The target is a LysR family transcriptional regulator from Gammaproteobacteria.

Target sequence: MSKLRQMEVFVAVVEAGSFAEAAVQVGMSAVMVGRHIQSLETALNTRLIQRTTRRQSVTGEGRLFYAEAKTALEQIEYAFKRVEASPPTDPAACCA

Starting minibinder sequence: LSAAIKARLKEVIAAVLARFFLRLMRRQFGAPPSGEPISEEELEEMLKDPEKRKYFEKTKKKTEKMRKELNKEVDEL

Predicted starting complex, target first:
Amino acid sequence: MSKLRQMEVFVAVVEAGSFAEAAVQVGMSAVMVGRHIQSLETALNTRLIQRTTRRQSVTGEGRLFYAEAKTALEQIEYAFKRVEASPPTDPAACCA
Amino acid sequence: LSAAIKARLKEVIAAVLARFFLRLMRRQFGAPPSGEPISEEELEEMLKDPEKRKYFEKTKKKTEKMRKELNKEVDEL
């Protein structure tokens, strides 16, 4: 699984407030969501989500990474919108 | 995506990870939390402690590896 996808999964967990809700949104099992987040934590050498069997909560480090990950994902999305919306030679001829 | 846009995205990713890394260092070792990246002066002071230096170097290496992986993924967009 790509690191970009793992970042998307983490952002979804933070915004949804639960692994189960995020799992529905990203189209994978809650177990796989947890595994991707664990892989991301290993890659960053820090804990992003509190690892308890009773509940999941975002750590302070997790909130820091969420802000940066969200910025990166938004810039990628914006880059696709710029290509789609205003190619210099491609008329987006929905408006006269 | 054009090569120029991919280069831009790689610059964004590098900045994001560098900023996260420095904010993480401030949180782990720093004075009262401010949300700001750790300054070079604060970083030099904390690196005098061998345990903090070991954590810093390990975390920096892992962050650079993640940056390289993300750059490869951007190339595939």
């Amino acid at each position: 699984m790509s690191k970009l996808r793992q970042m998307e999964v983490f952002v979804a967990v933070v915004e949804a407030g639960s692994f189960a809700e995020a799992a529905v949104q990203v189209g994978m099992s809650a177990v796989m969501v947890g595994r991707h987040i664990q892989s991301l934590e290993t890659a960053l050498n820090t804990r992003l989500i509190q690892r308890t069997t009773r509940r999941q909560s975002v750590t302070g480090e997790g909130r820091l990474f969420y802000a940066e990950a969200k910025t990166a994902l938004e810039q990628i999305e914006y880059a696709f919108k710029r290509v789609e919306a205003s190619p210099p030679t491609d008329p987006a001829a929905c408006c006269a | 995506l054009s090569a120029a846009i991919k280069a831009r995205l790689k610059e964004v990713i590098a900045a994001v990870l560098a900023r996260f890394f420095l904010r993480l260092m401030r949180r782990q070792f720093g004075a009262p939390p401010s949300g700001e990246p750790i300054s070079e002066e604060e970083l030099e002071e904390m690196l005098k402690d061998p345990e903090k230096r070991k954590y810093f170097e390990k975390t920096k290496k892992k962050t650079e590896k993640m940056r390289k992986e993300l750059n490869k993924e951007v190339d595939e967009l």

Every structure and every change in binding described here is a computed prediction, not a measurement.

## Mutant K62S

The binder's K62, in helix 3, hydrogen-bonds to the backbone of target T42 and rests against target N45. Is binding predicted to improve with K62S?

No, it stays about the same. Serine loses the hydrogen bond and only grazes target T42 and A43, so the lysine's contacts seem dispensable. The starting design remains the incumbent.

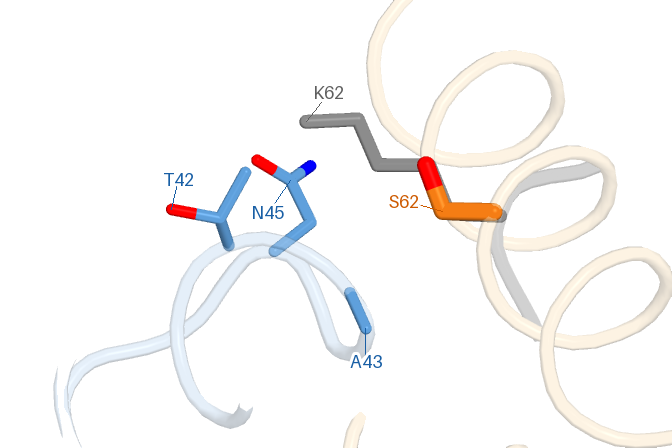
K62S near target T42, A43 and N45, with the old side chain in gray, the new one in orange and target residues in blue. Dashes in these pictures mark polar contacts in a single prediction; some don't hold up in repeat predictions, and the text doesn't count them.

## Mutant K58S

One turn earlier, binder K58 also leans on target N45. How does the K58S mutant compare with the incumbent?

It is predicted to bind much as the incumbent does. Serine hardly reaches N45, and binder K62 loses its hydrogen bond to target T42, again suggesting that this bond matters little. The substitution is not kept.

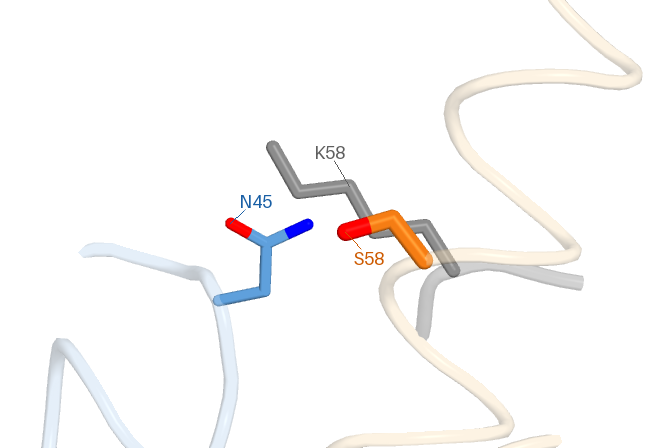
K58S beside target N45.

## Mutant E73K

Late in helix 3, binder E73 sits against target S2, K3 and L4, hydrogen-bonding to S2 and to the backbone of K3 and L4. Is E73K a stronger binder, a weaker binder or no change?

A far weaker binder, by prediction. Lysine touches only S2, and the hydrogen bonds vanish. Binder L9 also leaves target Q75, and a new salt bridge from binder E69 to target K3 does not make up the loss. The glutamate probably caps the start of the target's helix, accepting hydrogen bonds from exposed backbone NH groups as lysine cannot. E73 stays.

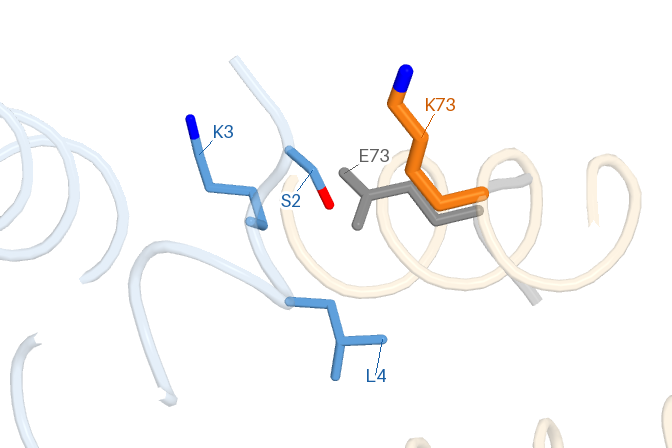
E73K beside target S2, K3 and L4.

## Mutant V12F

In helix 1, binder V12 touches target Q75. Should we expect V12F to bind worse than the incumbent?

No, about the same. The ring reaches target T71 and A72 as well as Q75, while binder V16 loses touch with T71. The extra bulk may largely take over surface that a neighbor already covered. Valine is retained.

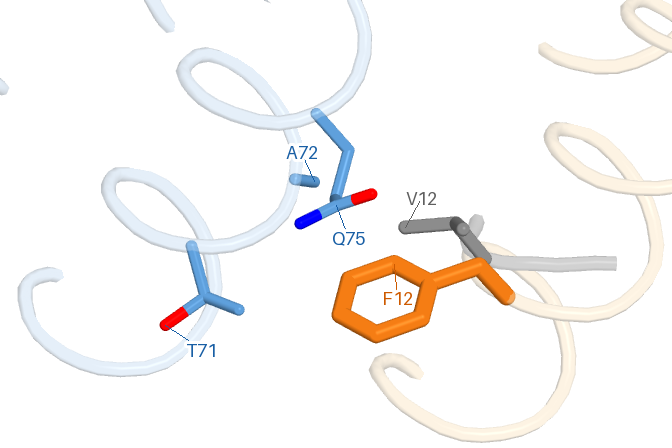
V12F beside target T71, A72 and Q75.

## Mutant V16S

Binder V16, a turn further along, lies against target E68, T71 and A72. Does V16S improve predicted binding?

No, it makes little difference. Serine gives up T71 and A72 but keeps contact with E68 and hydrogen-bonds to it. The polar gain may offset the lost packing, and the incumbent stands.

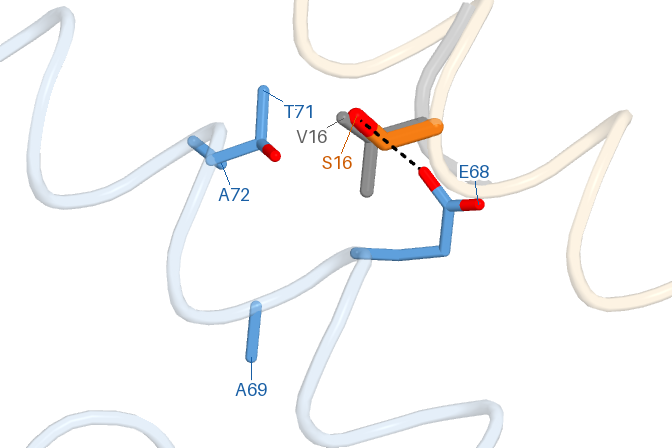
V16S near target E68, T71 and A72.

## Mutant G35D with M66F

Binder G35 lies in a loop and has no consistent contact with the target. Binder M66, in helix 3, nestles among target K3, M7, L40 and L44. How does a mutant carrying both G35D and M66F compare with the incumbent?

It is predicted to bind more tightly, and it becomes the incumbent. F66 keeps the methionine's partners and adds target A43, while D35 just brushes target L64. Binder Y55 loses a hydrogen bond to the backbone of target N45. A rigid ring plausibly fills this mostly hydrophobic patch better, but neither substitution is tested alone, so the credit cannot be assigned.

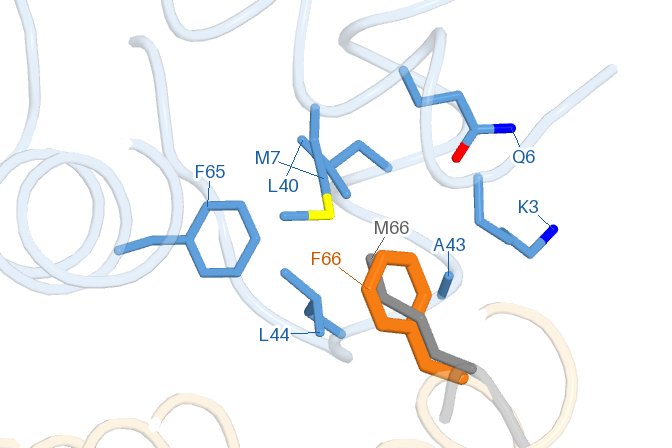
M66F among target K3, M7, L40, A43 and L44.

## Mutant I5T

Near the start of helix 1, binder I5 makes only glancing contact with target A79. Where does I5T belong: stronger, weaker or unchanged?

Unchanged, in the prediction. Threonine grazes A79 just as lightly, so this position is probably too peripheral for the added polarity to matter. Isoleucine stays.

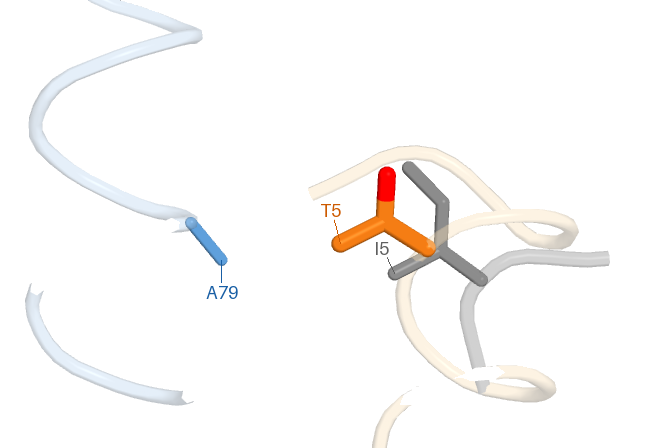
I5T beside target A79.

## Mutant R27Y

Binder R27, in helix 1, lies against target G60 and E61 and forms a salt bridge with E61. Would R27Y be expected to weaken binding?

No, it should bind about as well as the incumbent. Tyrosine loses the salt bridge but covers G60, E61 and target L64, and binder F20 gains contact with target E68. The added packing may compensate for the charge pair. The substitution is set aside.

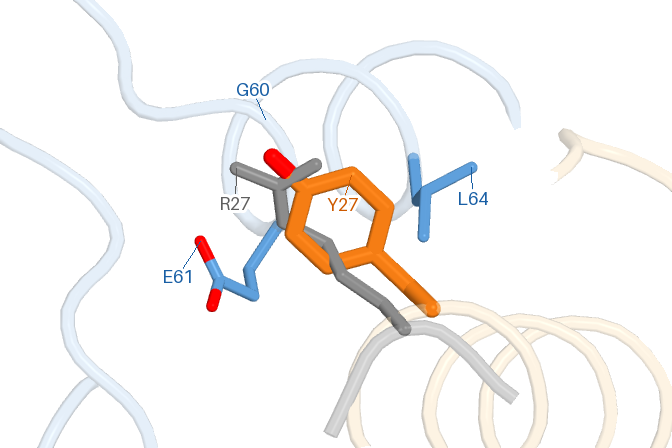
R27Y beside target G60, E61 and L64.

## Mutant E73F

In the incumbent, binder E73 still hydrogen-bonds to target S2 and the backbone of K3 and L4. Does the model favor E73F?

No, predicted binding is worse. Phenylalanine contacts only L4 and makes no hydrogen bonds. Like lysine, it cannot accept them from the backbone, which suggests that the earlier loss reflects more than charge reversal. E73 is kept.

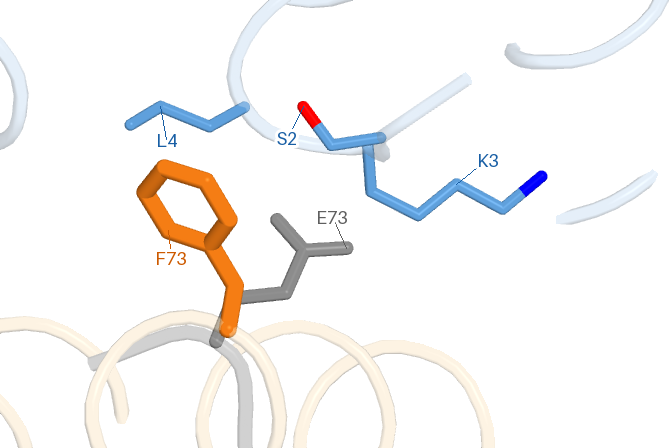
E73F beside target S2, K3 and L4.

## Mutant R27L

Binder R27 still pairs with target E61 and touches target G60. How does R27L bind relative to the incumbent?

The prediction is essentially the same. Leucine, like tyrosine, contacts G60, E61 and target L64, and binder F20 again picks up target E68. Covering this surface seems to serve as well as forming the salt bridge. Arginine remains.

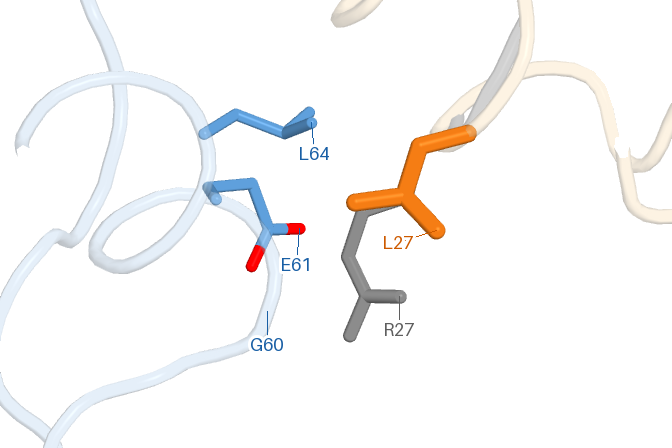
R27L beside target G60, E61 and L64.

## Mutant F66W

Binder F66 sits among target K3, M7, L40, A43 and L44. Would you class F66W as stronger, weaker or no different?

Weaker, according to the model. Tryptophan hydrogen-bonds to target Q6 but loses L44. Binder Y55 regains its bond to the backbone of target N45, yet binder V16 leaves target T71 and binder E73 no longer rests against target L4. The larger ring probably fits poorly and shifts the binder. F66 stays.

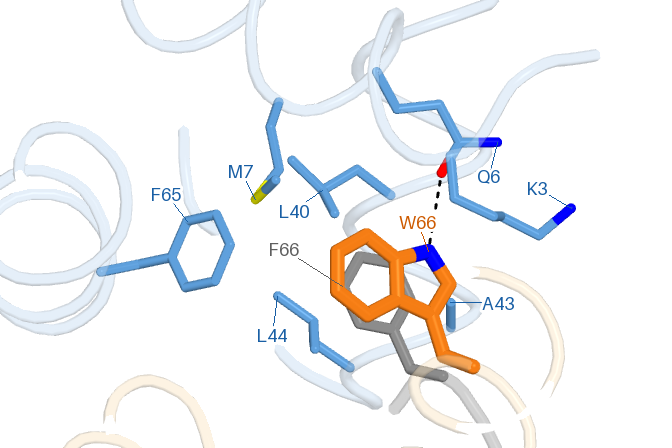
F66W among target K3, Q6, M7, L40, A43 and L44.

## Mutant Y55A

In the incumbent, Y55 of the binder's helix 3 only skims target N45. Should Y55A bind worse?

Yes, it is predicted to. Alanine makes no lasting target contact, and elsewhere binder R27 loses its packing against target E61 and binder Q28 its hydrogen bond to that residue. The tyrosine's own faint contact hardly explains this, but its ring may help hold the end of helix 1 in place. Y55 is retained.

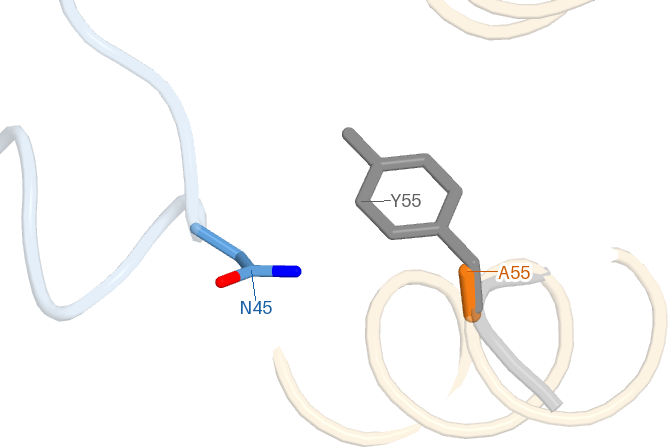
Y55A near target N45.

## Mutant V12R with Y55I

Binder V12 touches target Q75, and binder Y55 lightly meets target N45. Do V12R and Y55I together improve predicted binding?

No, they worsen it. R12 stays against Q75 and adds a hydrogen bond to it, while I55 still grazes N45. Binder V16 loses target T71, binder R19 packs less against target E68, and binder Q28 loses its bond to target E61. That last loss echoes Y55A and hints at the missing tyrosine, but either substitution could be responsible. Neither is kept.

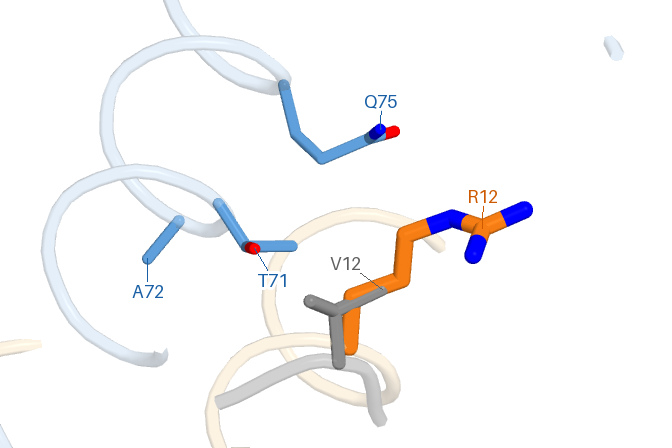
V12R beside target T71, A72 and Q75.

## Mutant T63I

Binder T63, in helix 3, is only just in contact with target A43. How does T63I compare with the incumbent?

It is predicted to bind more tightly and takes over as the incumbent. Isoleucine settles against target L44, which binder F20 and F66 also touch. Replacing a hydroxyl with a larger hydrocarbon group likely extends the hydrophobic cluster around that leucine.

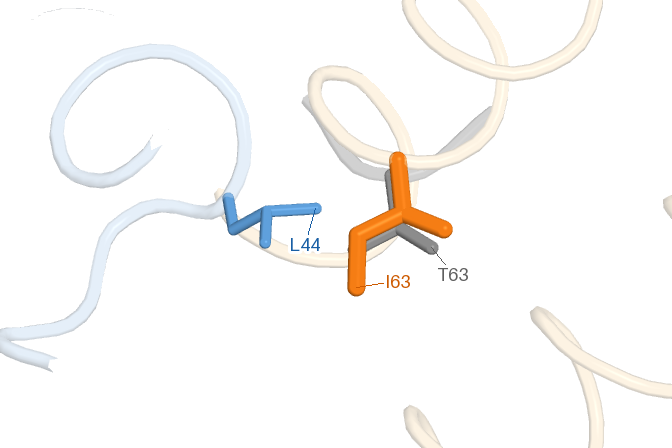
T63I beside target L44.

## Mutant F66D

Now with I63 nearby, binder F66 still contacts target K3, M7, L40, A43 and L44. Is F66D stronger, weaker or unchanged?

Far weaker, the model predicts. Aspartate forms a salt bridge with K3 but abandons the hydrophobic patch. Binder I63 also loses target L44, and binder V16 loses target T71. A short, charged side chain probably leaves the patch unfilled and is costly to bury. F66 is kept.

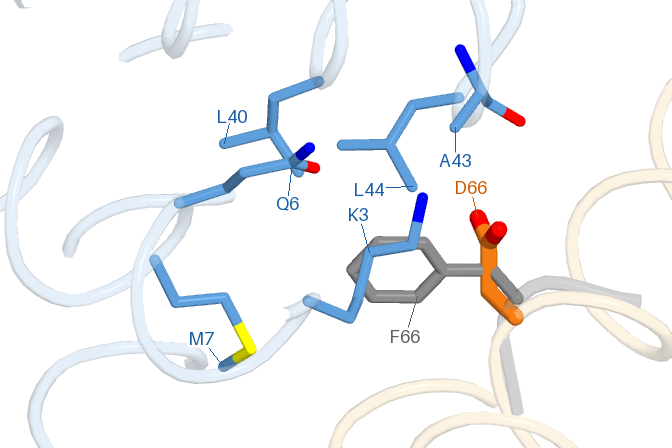
F66D near target K3, M7, L40, A43 and L44.

## Mutant R8Y

Binder R8, in helix 1, has no stable contact with the target. Is R8Y expected to bind worse than the incumbent?

No, it should bind better, and it is kept. Tyrosine lies against target Q75 and hydrogen-bonds to it, although binder L1 loses contact with target V83. The ring and its hydroxyl likely turn an idle position into a useful one.

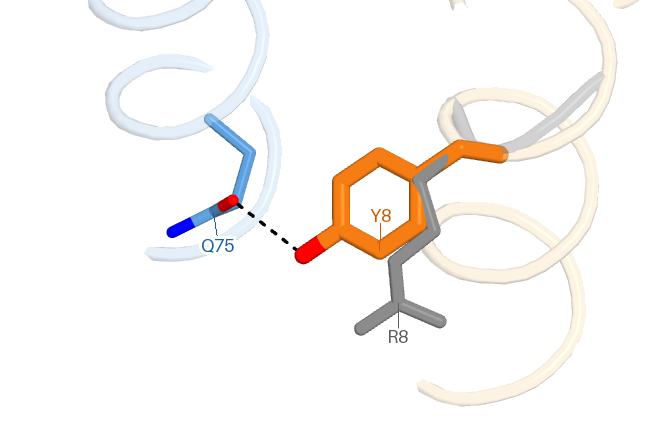
R8Y beside target Q75.

## What the predictions favor

The best design carries R8Y, G35D, T63I and M66F. It is predicted to bind far better than the starting design, and its modelled interface is confident.

Final sequence: LSAAIKAYLKEVIAAVLARFFLRLMRRQFGAPPSDEPISEEELEEMLKDPEKRKYFEKTKKKIEKFRKELNKEVDEL

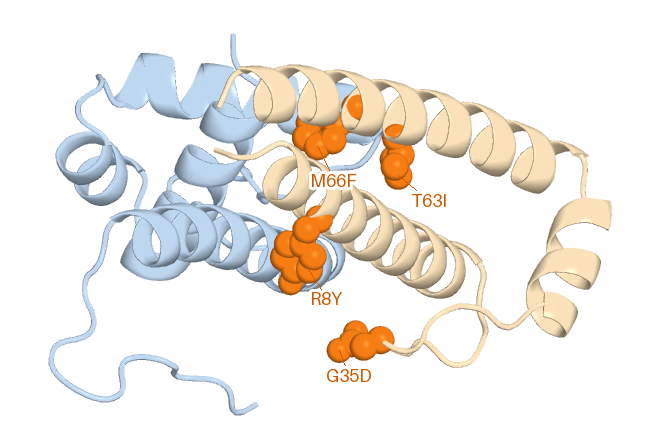
The final complex, with the target in pale blue, the binder in pale orange and the side chains that differ from the start as orange spheres.

The predictions favor a well-fitted hydrophobic cluster against target M7, L40, A43 and L44, with phenylalanine at binder position 66 and isoleucine at 63. They also favor glutamate at 73, where the target's first helix exposes its backbone, and tyrosine at 8, facing target Q75. Tyrosine at 55 is worth retaining, probably for structural support.

Binder positions 5, 12, 16, 27, 58 and 62 tolerate the single substitutions tried with little predicted change. Binder F20 and L70 supply further hydrophobic contact, and R19 and R23 pair with target E68, but these are untested. The contribution of D35 is unresolved.

The predictions advise against lysine or phenylalanine at binder position 73, tryptophan or aspartate at 66, and alanine at 55. A new hydrogen bond or salt bridge does not appear to repay the loss of the hydrophobic fit around target L44 or of the cap on the target's first helix.